# Side-chain changes in a minibinder against a Xanthobacter anti-sigma factor antagonist

The target is an anti-sigma factor antagonist from Xanthobacter, or possibly one domain of it: MKIEKKSLGPDLVLVVLDGRLDIGGAAQVEPEFKAACAEAQVLLVDLSGTPFMASIGIRLLLAGAKGLHRKGGVMRLFACDPQVEKVLRATGVDQLVSIYGTRDEALAVAGVSPASPTAT

The starting design is a minibinder of 77 residues: SLREIKGFLVRLMMALEDDDPDAAATKREAREFFRGIPRRELRRLIREQVEFLYDAGPDDPEANRMIAEMEDAIFGN

Co-folded model of the target and the binder:
Amino acid sequence: MKIEKKSLGPDLVLVVLDGRLDIGGAAQVEPEFKAACAEAQVLLVDLSGTPFMASIGIRLLLAGAKGLHRKGGVMRLFACDPQVEKVLRATGVDQLVSIYGTRDEALAVAGVSPASPTAT
Amino acid sequence: SLREIKGFLVRLMMALEDDDPDAAATKREAREFFRGIPRRELRRLIREQVEFLYDAGPDDPEANRMIAEMEDAIFGN
Repeated sequence: MKIEKKSLGPDLVLVVLDGRLDIGGAAQVEPEFKAACAEAQVLLVDLSGTPFMASIGIRLLLAGAKGLHRKGGVMRLFACDPQVEKVLRATGVDQLVSIYGTRDEALAVAGVSPASPTAT
Repeated sequence: SLREIKGFLVRLMMALEDDDPDAAATKREAREFFRGIPRRELRRLIREQVEFLYDAGPDDPEANRMIAEMEDAIFGN
């Protein structure tokens, strides 16, 4: 299990997860994943390389999403494996963490600020 | 809907797990949201969600403690 963290802008962090998010995988990525959540206002999570997610992995995502929400931020998941997405939707986790098909779709709603009138 | 019920159960579980400062507000919302759902059905859903997320069997003490906390929060005892 590997994690890559990239800053895409002020308070916009991309996390790429590559491998199985099981007990061992979750333990391997937890420190860096938590740091990314602490740094971000908007955290994008690329799940294209994650073919499996155990309940401990789901709880890691939920814990991160909750911490982001408390500071007015947000977590967005994208490129989920079909079976992983099916589990997230069937368990109602998608009610707490939004799931998108692509990075561009997740980026299109990435801002948490309703307006930035000086962004020219 | 069933997804909304399950999502709220997950939200309540997370609030109880971390001594969340919003736990009292979440408990109040849960009691209102679940009003009118048969108690037996709600107990079943609570157990299913907690056992799944804890990866637990029926004798798991952490899962059973969380189930009891969620039932207390929802049913007011």

The site spans two largely helical stretches of the target, S55 to R70 and V87 to L96, where hydrophobic I58, L62 and L96 lie alongside basic R59, K66 and R70. The binder meets it with helices 1 and 3 and the loop after helix 1. All structures and binding changes described here are computed predictions, not experimental observations.

Each step introduces one mutation into the parent sequence, the best design so far, and only an improvement is carried forward.

## Step 1: M14D

M14, in binder helix 1, rests against target L62, A63 and K66, and its backbone hydrogen-bonds to K66. According to the prediction, M14D makes the binder far worse at holding the target. Aspartate keeps only the hydrogen bond, and binder R11 loses touch with target L96. A short, charged side chain is probably a poor cover for this nonpolar patch.

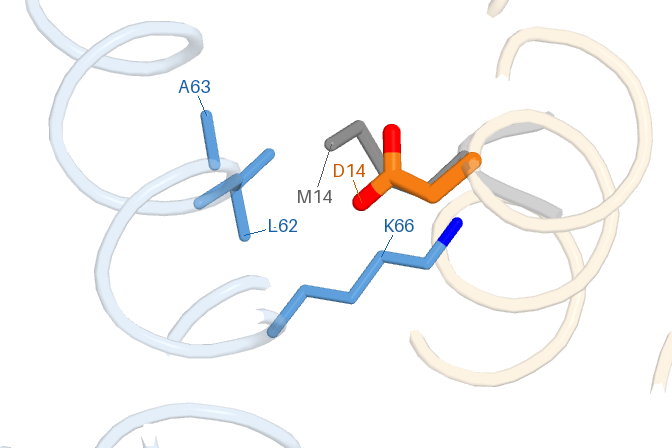
M14D beside target L62, A63 and K66, with the old side chain in gray, the new one in orange and target residues in blue. Only one of the repeated predictions is pictured each time, with dashes for its possible hydrogen bonds; only those that persist from model to model count as bonds in the text.

## Step 2: D18M

D18, further along binder helix 1, forms a salt bridge with target K66. The D18M variant is predicted to bind less strongly. Methionine lies against K66 but cannot pair with its charge, which likely explains the decline. The hydrogen bond from binder M14 to K66 and the salt bridge from binder R3 to target D94 also disappear.

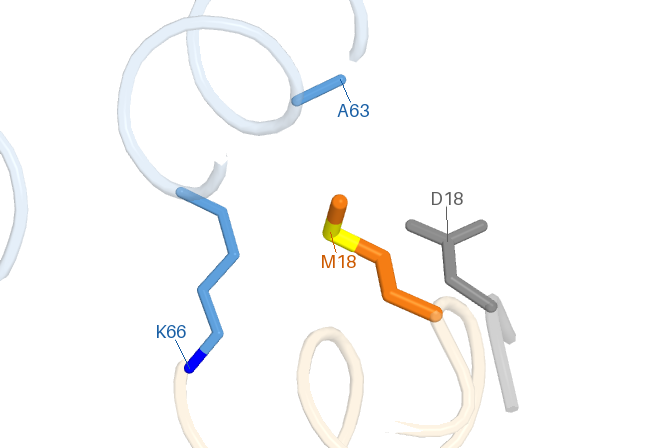
D18M with target A63 and K66.

## Step 3: M14W

M14W replaces the binder methionine that covers target L62, A63 and K66. Assessed computationally, the variant underperforms the parent sequence. Tryptophan holds on to K66 but exchanges L62 and A63 for target A65 and L96. Its rigid ring may not fit where flexible methionine does, so hydrophobicity alone seems insufficient.

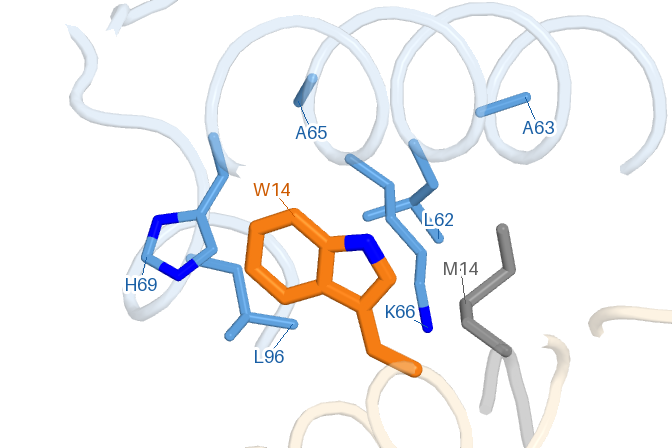
M14W among target L62, A63, A65, K66, H69 and L96.

## Step 4: F52L

F52, in binder helix 3, contacts target I58, V87 and T91, with a backbone hydrogen bond to S55. Our model estimates that F52L diminishes binding. Leucine retains that bond and T91 but loses I58 and V87, while binder L53 parts from target R59. The smaller side chain apparently cannot span the surface that the ring covers.

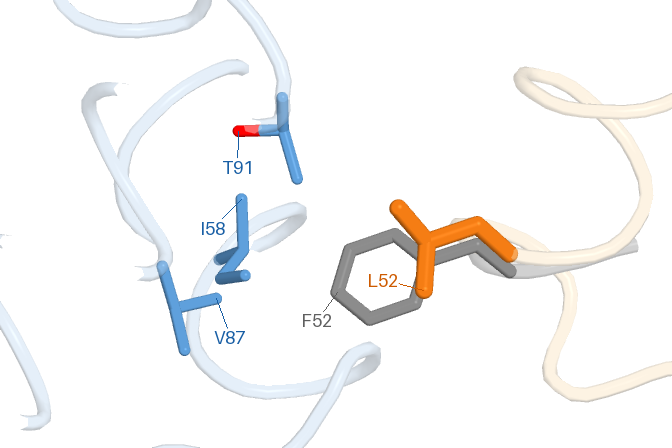
F52L with target I58, V87 and T91.

## Step 5: L53Y

Neighbouring binder residue L53 sits against target I58 and R59, and its backbone hydrogen-bonds to S55. The prediction is that L53Y leaves the binder worse at holding the target. Tyrosine adds target L62, and the backbone bond moves to R59. Elsewhere, binder F52 settles against S55, but binder V10 loses L62. The cost may lie in accommodating a polar hydroxyl near a mostly nonpolar surface.

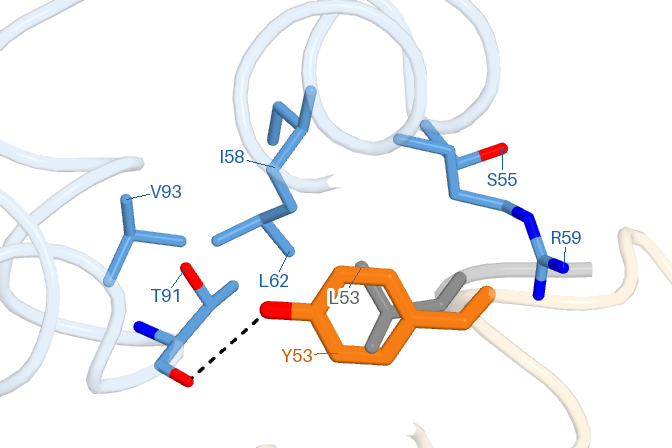
L53Y among target S55, I58, R59, L62, T91 and V93.

## Step 6: L53F

L53F replaces the same leucine, beside target S55, I58 and R59. This variant is expected to bind more strongly, and it becomes the parent sequence. Phenylalanine gives up the S55 hydrogen bond but touches target I58, R59, L62, T91 and V93. Binder F52 again settles against S55, while binder V10 loses L62 and binder Y54 loses R59. The contrast with tyrosine suggests that a ring fits here provided it carries no hydroxyl.

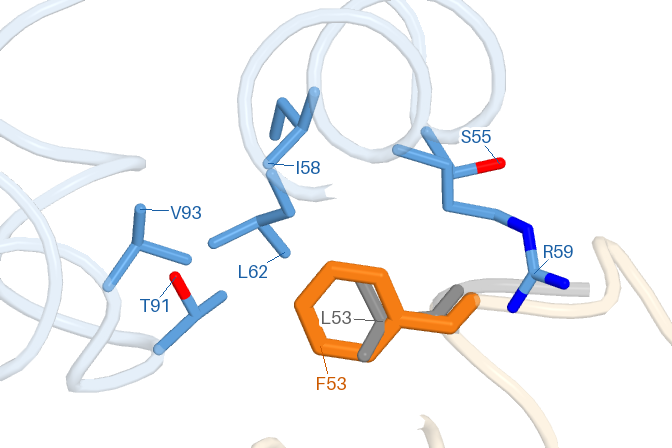
L53F among target S55, I58, R59, L62, T91 and V93.

## Step 7: E4R

E4, early in binder helix 1, only grazes target Q95. In the computed assessment, E4R outperforms the parent sequence and is carried forward. Arginine is just as marginally in touch with Q95, so the contacts do not explain the gain. A longer-range effect of reversing the charge is one possibility.

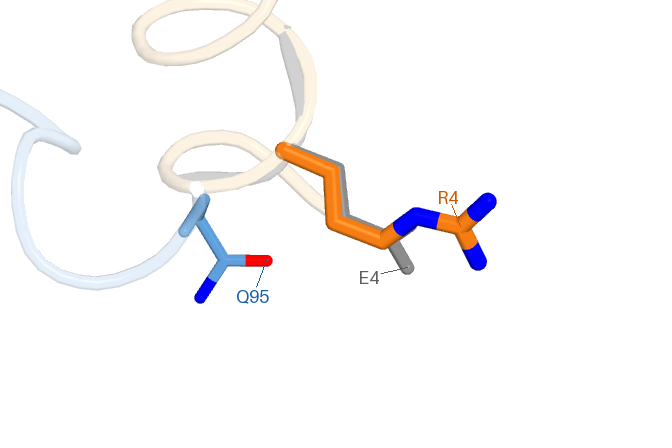
E4R near target Q95.

## Step 8: F53I

Binder F53 now spans target I58, R59, L62, T91 and V93. Our model estimates that F53I greatly diminishes binding. Isoleucine keeps only R59 from that set, although the backbone bond to target S55 returns and binder V10 regains L62. Short and branched near the backbone, it probably fills this space less well than either phenylalanine or leucine.

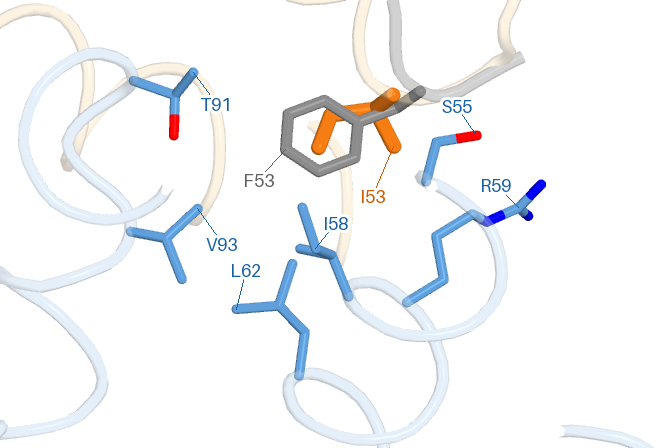
F53I among target S55, I58, R59, L62, T91 and V93.

## Step 9: E29D

E29, in binder helix 2, has no lasting contact with the target. According to the prediction, E29D leaves the binder about as good at holding the target, and it is not retained. Aspartate likewise finds no partner, and binder R11 loses target L96 at no evident cost.

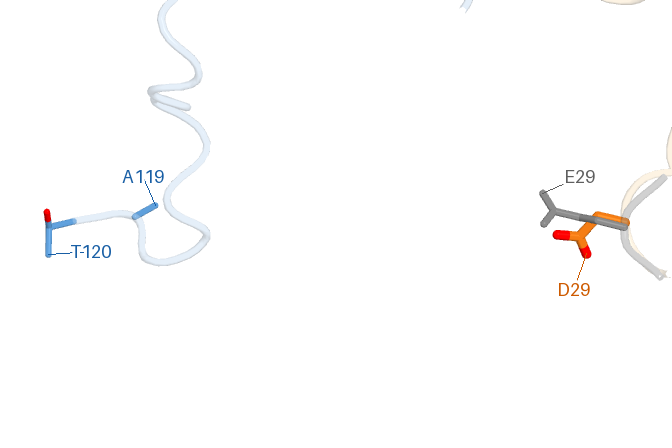
E29D with target A119 and T120.

## Step 10: E29A

E29A removes the charge and most of the side chain from the same unengaged glutamate. The variant is predicted to bind about as strongly, so E29 stays. Alanine makes no persistent contact either, and binder R11 again loses target L96. Position 29 seems tolerant because it lies outside the interface.

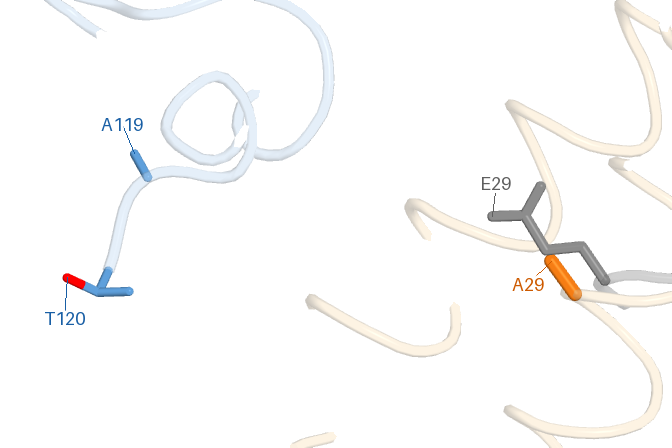
E29A with target A119 and T120.

## Step 11: D20E

In the parent sequence, binder loop residue D20 forms a salt bridge with target K66. Assessed computationally, D20E performs much like the parent and is not adopted. Glutamate instead lies against target R70 and pairs with its charge, plausibly trading one salt bridge for an equivalent one.

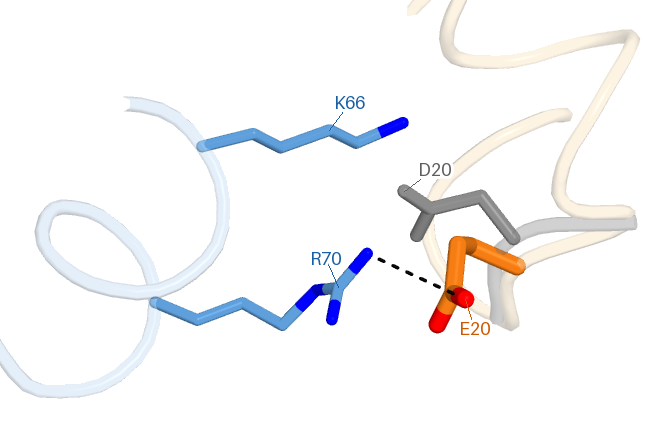
D20E with target K66 and R70.

## Step 12: V10Q

V10, in binder helix 1, leans on target L96. Our model estimates that V10Q weakens binding. Glutamine also reaches target L62, but binder R11 loses L96, and binder F53 loses target V93 while gaining a backbone bond to R59. Placing a polar amide between leucines probably costs more than the added reach returns.

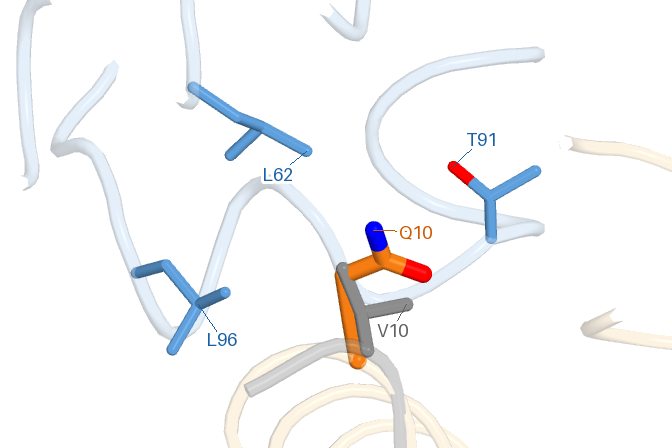
V10Q with target L62, T91 and L96.

## Step 13: R3L

R3, in binder helix 1, forms a salt bridge with target D94 and touches Q95, while lying close to the similarly charged R89. According to the prediction, R3L makes the binder worse at holding the target. Leucine merely brushes target R89, A90, G92 and Q95, though binder F53 gains a backbone bond to target R59. Losing the salt bridge seems to outweigh any relief from repulsion.

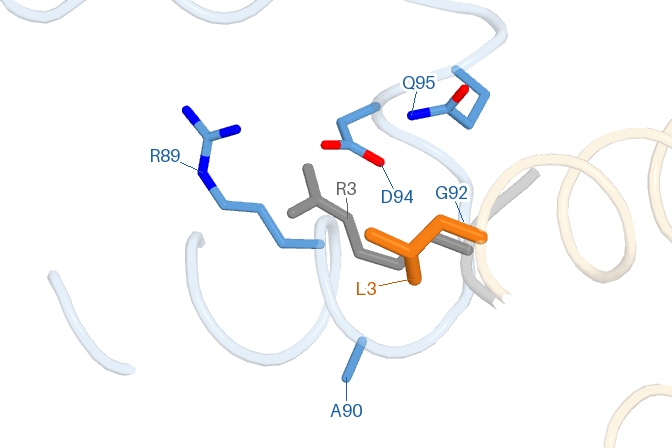
R3L among target R89, A90, G92, D94 and Q95.

## Step 14: V10I

V10I adds one carbon to the binder valine that rests on target L96. The variant is expected to bind more strongly, and it becomes the parent sequence. Isoleucine keeps L96 and extends to target L62 and V93. Since glutamine also reaches L62, the benefit probably depends on the added bulk being nonpolar.

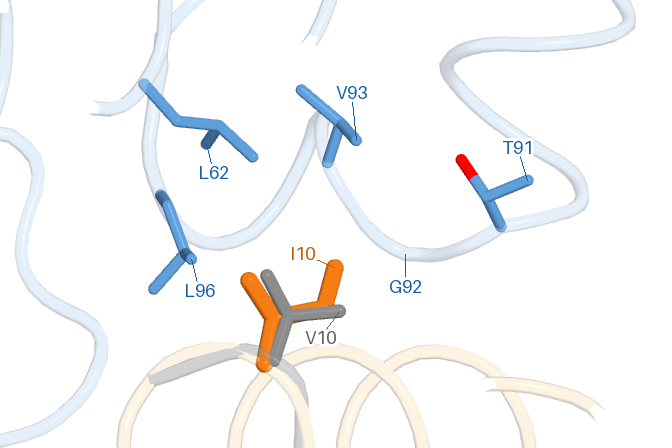
V10I among target L62, T91, G92, V93 and L96.

## Step 15: Q49L

Q49, in binder helix 3, hydrogen-bonds to the backbone of target T91. In the computed assessment, Q49L underperforms the parent sequence. Leucine has no stable contact with the target, and its inability to replace the amide's hydrogen bond is the likely cause.

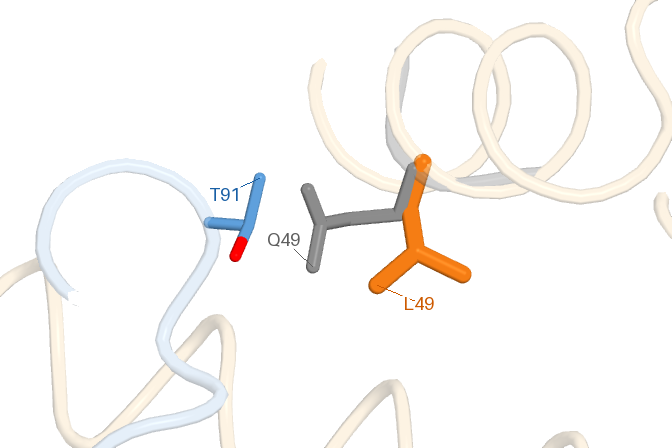
Q49L near target T91.

## Step 16: R11Y

R11, in binder helix 1, now makes only glancing contact with target L96. Our model estimates that R11Y leaves binding essentially unchanged, so arginine remains. Tyrosine also just skims L96, and binder R3 no longer rests against target R89. Position 11 appears too peripheral for this exchange to matter.

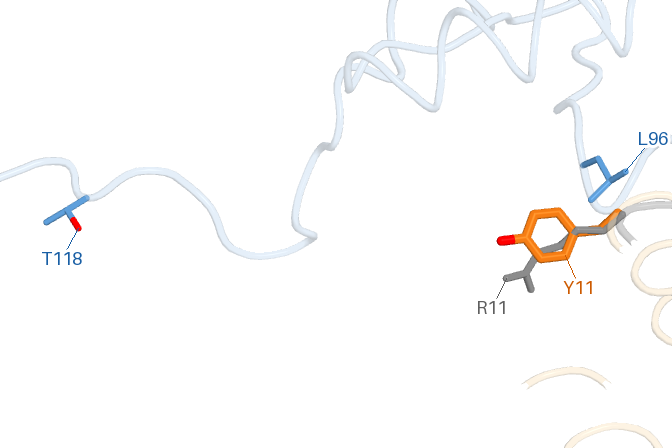
R11Y with target L96 and T118.

## The resulting design

The best design carries L53F, E4R and V10I: SLRRIKGFLIRLMMALEDDDPDAAATKREAREFFRGIPRRELRRLIREQVEFFYDAGPDDPEANRMIAEMEDAIFGN

It is predicted to bind far better than the starting design, and its interface is modelled with confidence.

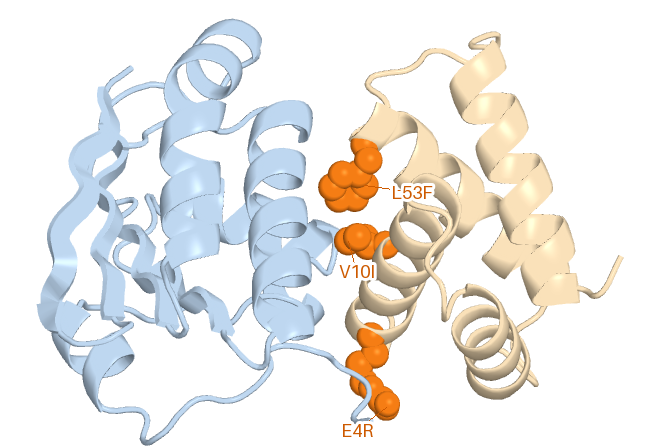
The final complex, with the target in pale blue, the binder in pale orange and the side chains changed by E4R, V10I and L53F as orange spheres.

## What the target wants from a binder

The predictions favor a closely fitted hydrophobic centre. On the binder, this means phenylalanine at 53 against target I58, R59, L62 and V93, and phenylalanine at 52 against S55, I58 and T91. It also means isoleucine at 10 against target L62, V93 and L96, and methionine at 14 against L62 and K66.

Around this centre, they favor polar partners: binder R3 for target D94, binder D18 for target K66, binder Q49 for the backbone of target T91, and either acid at binder position 20 for K66 or R70. Binder K6 and E17 also engage target A90 and R59, respectively, but are untested. Arginine is preferred to glutamate at binder position 4 for unclear reasons, while 11 and 29 tolerate the mutations tried.

The predictions argue against adding polar groups to the centre (M14D, V10Q, L53Y), shrinking its aromatic side chains (F52L, F53I), enlarging position 14 to tryptophan, and replacing the surrounding salt bridges or hydrogen bonds with nonpolar side chains (R3L, D18M, Q49L).